# Side-chain edits in a nanobody designed against a cyclic nucleotide-binding domain

The target was a cyclic nucleotide-binding domain-containing protein from Burkholderiales.

Target sequence: MKVDPAIVQIHAENVRAEVLPPTTGKRLDPAVVEKIKRNVPIFAGMPPDYLMSTLAVADHFAVQAGEPVFNEGDIGGAFYVLVAGEVRVEKLRHGTVVELARLGPGECFGEMALVGSHTRSATVRALRDSVAMRFDCDKVDANAQSAHFIYRNIARVLAARLGESSVQLAALMEKTQSL

Starting nanobody (numbered sequentially along the chain): QVQLQESGGGLVQAGGSLRLSCAASGSTSRILLTGWYRQAPGKEREFVAGIFVGGDTNYADSVKGRFTISRDNAKNTVYLQMNSLKPEDTAVYYCAVLLVNKEPVPPGEFFGMDYWGQGTQVTVSS

Predicted complex (target, then binder):
């Protein structure tokens, strides 16, 4: 039984939580669909029918604070969109945990499984009790037209993250030059 | 398996208060999130309030400041205190839970809240 009420409708800041009837499970309110498109970068600009077909194959992943969603080195063929809570992206470097990012509702993680290796390059750990939509990469790939928008949006997300990291690196280099 | 039993519904005058209870039994150790939902006649079911096992809460904007969700871990019971009730709060109220996942769920079948109660009627007369 597919029910996507509070999971799909739990918002980024501008999306209100709403619930579909428990026995129907599959249809989202068009207004909620538009809020998802606006607040979830990986789904930006998707035609509504393609977004609905993508959301129809999603499931959820629910994790307590402190627990990993997945660990560095794991094999995984799914990506996630955080619905509620907060997660940290971290790597183990020379015995020390290094925080790479914190992600909130609407943000995606594990997307490298679509565009690269299925080996997880980092651990994603819940900082708070969290719920995410989970997408099997093979199922997403099976619909070429909807996958086109997702890959384009993943590229945009990764480009933005690379830009932010480049700014941070430049700032650190300036500091070490004592200028 | 988790079983949920709602109680505390009834008829109340506008401006009044009710407290709903959701008692959980069975394999309750994996509950991550308990939510209250409501469905008025002719309308779709909507989220009202939720509480995570760690204590974080969420409320629909229509009930913020009037409703309070809380948990008694010793009794495996979640409460919804409803104050300043309005006629538009009239609905069947449902309790539902979402369980933690220890491993990724196999692709394809059932997501959303994992278990639902049978519902309790709340009627607010004007």
């Amino acid at each position: 039984m597919k029910v996507d009420p509070a999971i799909v409708q739990i918002h980024a800041e501008n999306v209100r939580a709403e619930v579909l009837p428990p026995t129907t499970g599959k249809r989202l309110d068009p207004a909620v669909v538009e809020k998802i498109k606006r607040n979830v970068p990986i789904f930006a600009g998707m035609p509504p029918d393609y977004l609905m077909s993508t959301l129809a194959v999603a499931d959820h992943f629910a994790v307590q604070a402190g627990e990993p969603v997945f660990n560095e080195g794991d094999i995984g063929g799914a990506f996630y969109v955080l619905v509620a809570g907060e997660v940290r992206v971290e790597k183990l470097r020379h015995g020390t945990v290094v925080e790479l990012a914190r992600l909130g509702p609407g943000e995606c993680f594990g997307e490298m499984a679509l565009v690269g290796s299925h080996t997880r390059s980092a651990t994603v750990r819940a900082l708070r009790d969290s719920v995410a939509m989970r997408f099997d990469c093979d199922k997403v790939d099976a619909n070429a037209q909807s996958a086109h928008f997702i890959y384009r949006n993943i590229a945009r997300v990764l480009a933005a993250r690379l830009g932010e990291s480049s700014v941070q690196l430049a700032a650190l280099m300036e500091k070490t030059q004592s200028l | 398996q988790v079983q949920l039993q709602e109680s505390g519904g009834g008829l109340v005058q506008a401006g009044g208060s009710l407290r709903l209870s959701c008692a959980a039994s069975g394999s309750t150790s994996r509950i991550l999130l308990t939510g209250w939902y409501r469905q008025a006649p002719g309308k779709e079911r909507e989220f009202v309030a939720g509480i995570f096992v760690g204590g974080d809460t969420n409320y629909a904007d229509s009930v913020k400041g009037r409703f309070t969700i809380s948990r008694d871990n010793a009794k495996n019971t979640v409460y919804l205190q409803m104050n300043s009730l309005k006629p538009e709060d009239t609905a069947v109220y449902y309790c539902a839970v979402l369980l933690v996942n220890k491993e990724p769920v196999p692709p394809g079948e059932f997501f959303g809240m994992d278990y639902w109660g049978q519902g309790t009627q709340v009627t607010v007369s004007s």

All structures and binding outcomes here are computer predictions, and none was measured in an experiment.

1. The first mutant carried F110G, in the binder's CDR3, where Phe110 had made no consistent contact with the target. Compared with the starting design, the edit was computed to be positive for binding, and this mutant became the baseline. The binder shifted, and Gly110 grazed target Ala58, Asp59 and His60. So light a touch hardly explains the gain; removing the ring, or adding glycine's flexibility, may have let the loop settle better.

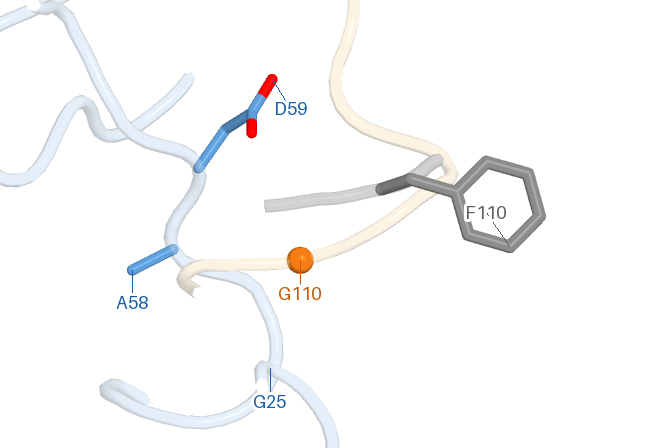
The F110G site near target Gly25, Ala58 and Asp59, with the old side chain in gray, the new in orange and target residues in blue. Only one of the repeated predictions is pictured each time, with dashes for its possible hydrogen bonds; only those that persist from model to model count as bonds in the text.

2. The edit F111Q changed the next CDR3 residue. Phe111 had rested against target Ala58, Asp59, His60, Val131 and Met133, with a hydrogen bond between its backbone and that of Ala58. In this mutant, the predicted interaction was greatly weakened, and the baseline stood. No reliable bound arrangement emerged. Polar, flexible glutamine was probably a poor substitute for an aromatic ring beside the nonpolar Val131 and Met133.

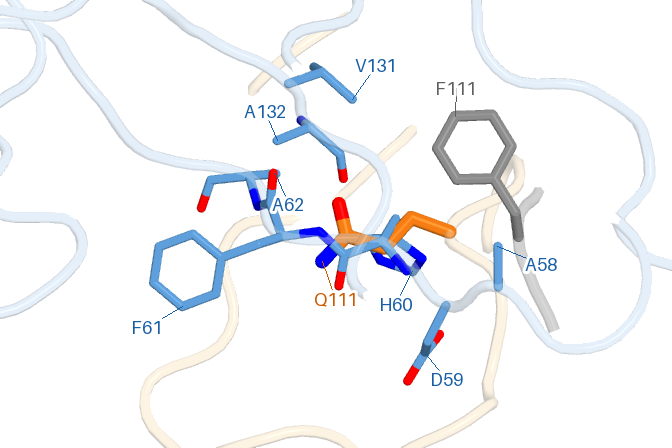
The F111Q site with target Ala58 to Ala62, Val131 and Ala132.

3. In CDR1, L33F enlarged a leucine that had no lasting contact with the target. The swap was expected to leave the nanobody a far weaker binder, and it was dropped. The mutant could not be placed on the target with confidence. The contacts offer no explanation, although a bulkier ring might have disturbed the shape of CDR1, next to the interface residue Leu32.

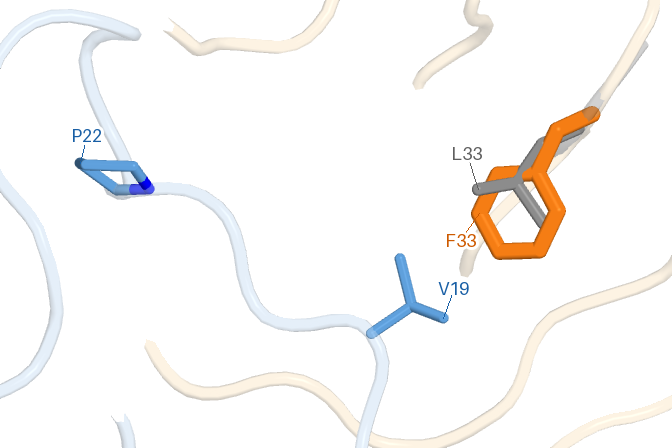
The L33F site with target Val19 and Pro22.

4. The edit G54S added a small side chain in CDR2, where the backbone of Gly54 had formed a hydrogen bond to target Asp129. The mutant was predicted to bind much less readily, so glycine stayed. Its position on the target was uncertain. Glycine permits close approach and backbone angles that other residues adopt with difficulty, and the bond to Asp129 may have depended on either property.

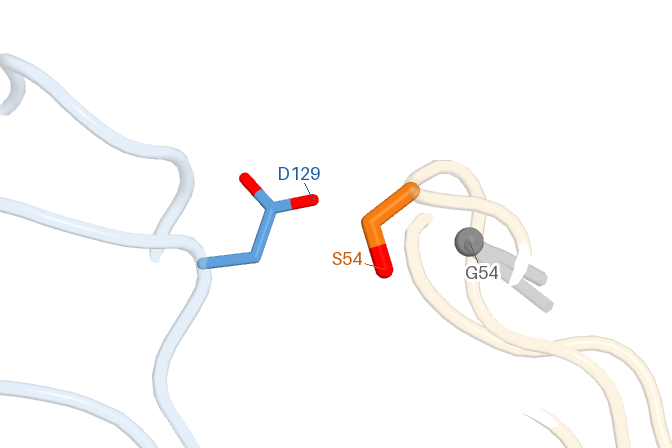
The G54S site with target Asp129.

5. With P107Y, tyrosine replaced a CDR3 proline that had not regularly touched the target. The computed effect on binding was negative, and the baseline was retained. The binder moved, Tyr107 lay against target Asp136, and the backbone of binder Val105 gained a hydrogen bond to target Arg134. These added contacts do not account for the decline. Proline restricts the backbone, and its value may have lain in shaping the loop.

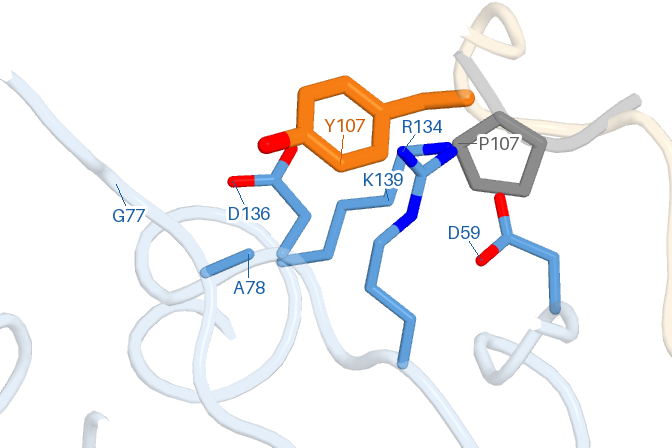
The P107Y site with target Asp59, Gly77, Ala78, Arg134, Asp136 and Lys139.

6. The edit D56Y replaced Asp56 of CDR2, which had formed a salt bridge with target Arg128. The modelled interaction was severely weakened, and the edit was discarded. The prediction gave no dependable picture of the complex. Tyrosine can lie against an arginine, but it carries no negative charge. Loss of the charge pair was the likely cause, though the added bulk may also have contributed.

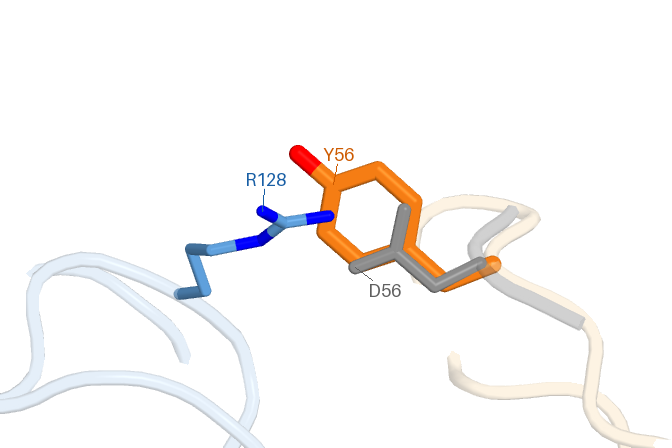
The D56Y site with target Arg128.

7. The edit L32V shortened Leu32 of CDR1, which had nestled against target Ala62, Val63, Gln64 and Asp129. Valine was predicted to make the nanobody a much poorer binder, so leucine remained. No trustworthy binding position was found. Valine is also nonpolar, but it branches nearer the backbone and probably lacked the reach to fill this site.

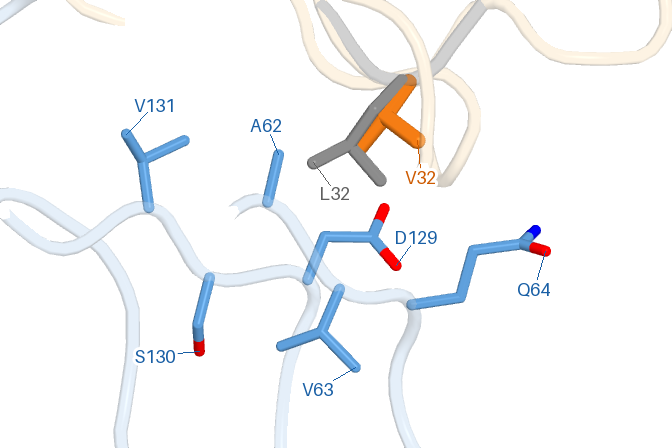
The L32V site with target Ala62 to Gln64 and Asp129 to Val131.

8. The edit L32H put a polar ring in place of the same leucine, against target Ala62 to Gln64 and Asp129. The mutant was expected to bind less readily than the baseline and was set aside, though the decline was smaller than with valine. His32 kept leucine's partners and added a hydrogen bond to the backbone of target Ser130. The binder also shifted, bringing its framework residues Arg45 and Glu46 to target Glu13, and Phe47 to target Gln9. Histidine apparently had enough reach, but its flat, polar ring may have fitted less well than leucine.

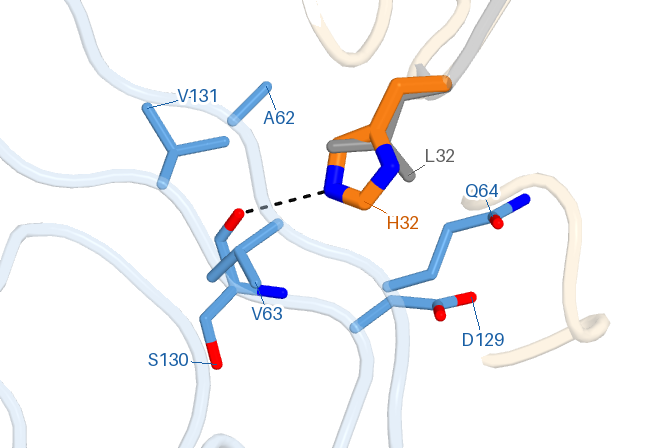
The L32H site with target Ala62 to Gln64 and Asp129 to Val131.

9. In CDR3, V100K replaced a valine that had only brushed target Ala62 and Gln64. Against the baseline, the edit was computed to favor binding, and the mutant carrying both F110G and V100K became the new baseline. The binder adjusted its position, and Lys100 both lay along Gln64 and formed a hydrogen bond to it. Lysine's long chain and terminal amino group probably suited this polar neighbor better than a short hydrocarbon did.

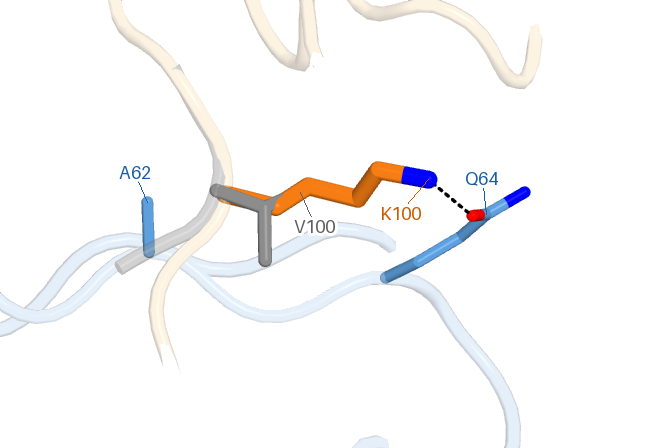
The V100K site with target Ala62 and Gln64.

10. The edit L98Q introduced an amide in CDR3, where Leu98 had sat against target His60, Ala62 and Val131. The predicted interaction was sharply weakened, and the edit was not kept. In a shifted complex, Gln98 still touched His60 and Val131 but had lost Ala62. An amide on this largely nonpolar patch would probably give up hydrogen bonds to water without finding replacements.

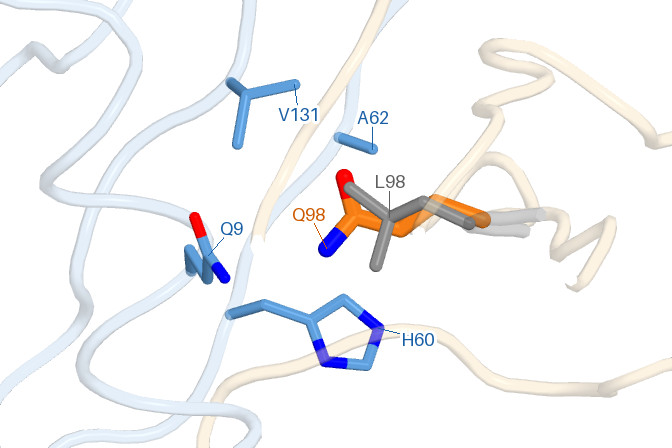
The L98Q site with target Gln9, His60, Ala62 and Val131.

11. The edit V105L lengthened Val105 of CDR3, which had leaned on target Phe61 and Arg134. The swap was expected to leave the nanobody about as good a binder, and the baseline was unchanged. Leu105 met the same target residues. The site seemed to have room for the extra carbon but little to gain from it.

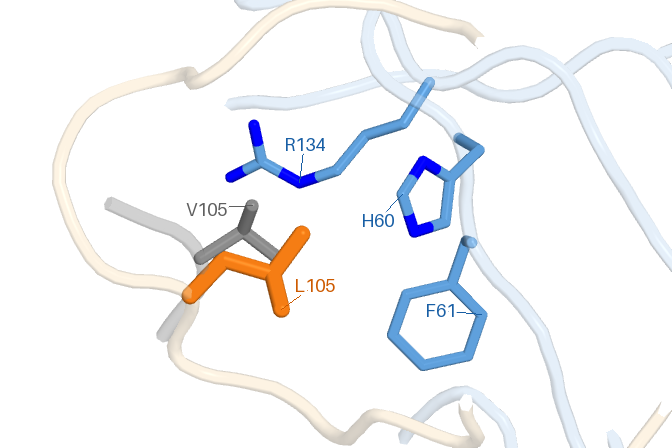
The V105L site with target His60, Phe61 and Arg134.

12. With L98V, a smaller nonpolar residue replaced the leucine lying against target His60, Ala62 and Val131. This mutant was predicted to bind much as before and was not adopted. The binder moved, and Val98 made only glancing contact with His60 and Ala62. Since glutamine had been costly despite keeping some close contacts, nonpolar character appeared to matter more than size at this position.

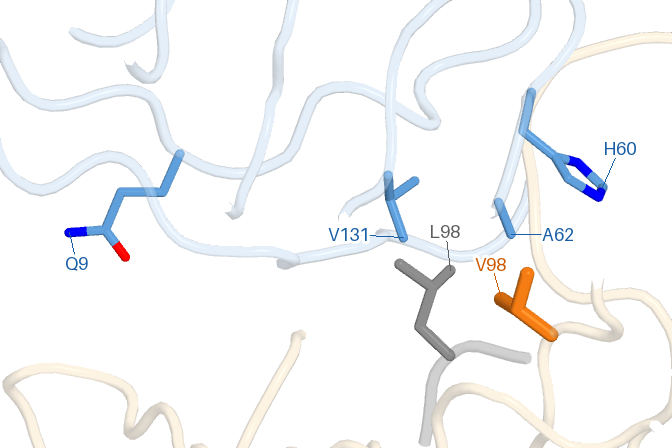
The L98V site with target Gln9, His60, Ala62 and Val131.

13. The edit L32P returned to the CDR1 leucine that contacted target Ala62, Val63, Gln64 and Asp129. Its computed effect on binding was strongly negative, and the baseline held. No credible placement on the target was obtained. Proline is short, like valine, and also constrains the backbone. Together, the substitutions at this position suggested that reach mattered most, with leucine's shape or nonpolar surface adding a further advantage.

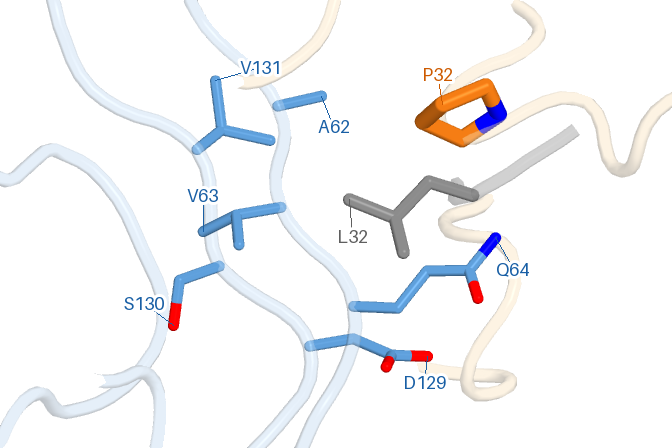
The L32P site with target Ala62 to Gln64 and Asp129 to Val131.

14. The edit V105N made the CDR3 residue beside target Phe61 and Arg134 polar. The modelled strength of the interaction was roughly preserved, and valine was retained. After a shift of the binder, Asn105 lay against target Asp59 and formed a hydrogen bond to it through its own backbone, while binder Phe111 lost contact with target Val131. Gains and losses may have balanced. As with leucine, the result pointed to a permissive position.

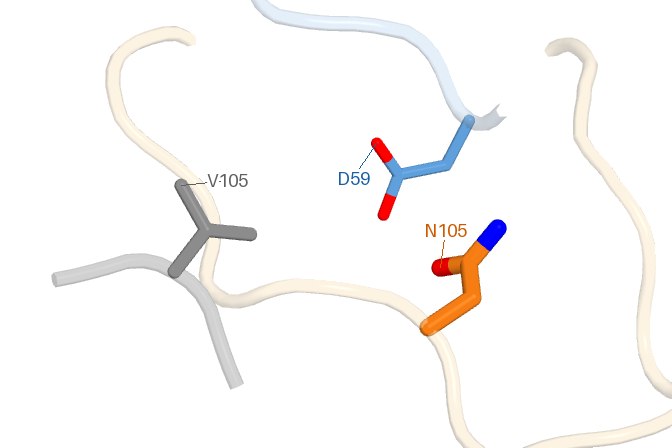
The V105N site with target Asp59.

15. The edit G112A added a methyl group to Gly112 of CDR3, whose backbone had formed a hydrogen bond to target His60. Alanine was predicted to leave the nanobody a comparable binder, and the baseline stayed. Ala112 only skimmed His60, and the complex rearranged. Binder Lys100 gained a salt bridge and Asn101 a hydrogen bond with target Glu67, while the backbone of binder Lys102 bonded to target Arg134. In exchange, Asn101 lost its hydrogen bond to the backbone of target Ala62, and both it and binder Glu103 left target Phe61. One set of contacts seemed to compensate for the other.

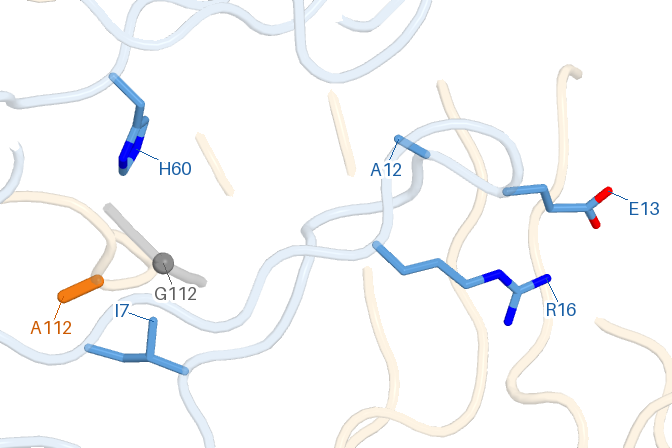
The G112A site with target Ile7, Ala12, Glu13, Arg16 and His60.

The best design overall was mutant 9, carrying F110G and V100K. It was predicted to bind far better than the starting nanobody, although confidence in its modelled interface was only moderate.

Final sequence: QVQLQESGGGLVQAGGSLRLSCAASGSTSRILLTGWYRQAPGKEREFVAGIFVGGDTNYADSVKGRFTISRDNAKNTVYLQMNSLKPEDTAVYYCAVLLKNKEPVPPGEGFGMDYWGQGTQVTVSS

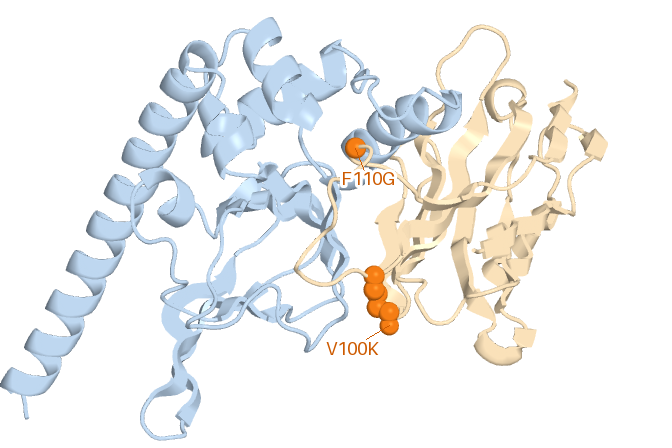
The final complex, with the target in pale blue, the binder in pale orange and the side chains that differ from the start as orange spheres.

For this target, the predictions favored a binder covering the stretch from Ala58 to Gln64 and the neighboring residues from Arg128 to Arg134. The nonpolar contacts called for leucine at binder position 32, against target Ala62 to Gln64; leucine or valine at 98, near target His60 and Ala62; and phenylalanine at 111, by target Val131 and Met133. Around them, the predictions favored Gly54 beside target Asp129, the negatively charged Asp56 opposite target Arg128, the long, polar Lys100 at target Gln64, and glycine over phenylalanine at 110. Binder Phe52, Asn101 and Glu103 also contacted the target, the last through a salt bridge with Arg134, but their importance went untested.

Position 105 accepted leucine or asparagine and position 112 accepted alanine, all without predicted benefit. The predictions argued against shorter or polar residues at 32, glutamine at 98 or 111, even a small side chain such as serine at 54, and replacing the charge at 56 with tyrosine. They also disfavored aromatic rings in place of Leu33 and Pro107, which appeared to matter despite making no regular contact with the target.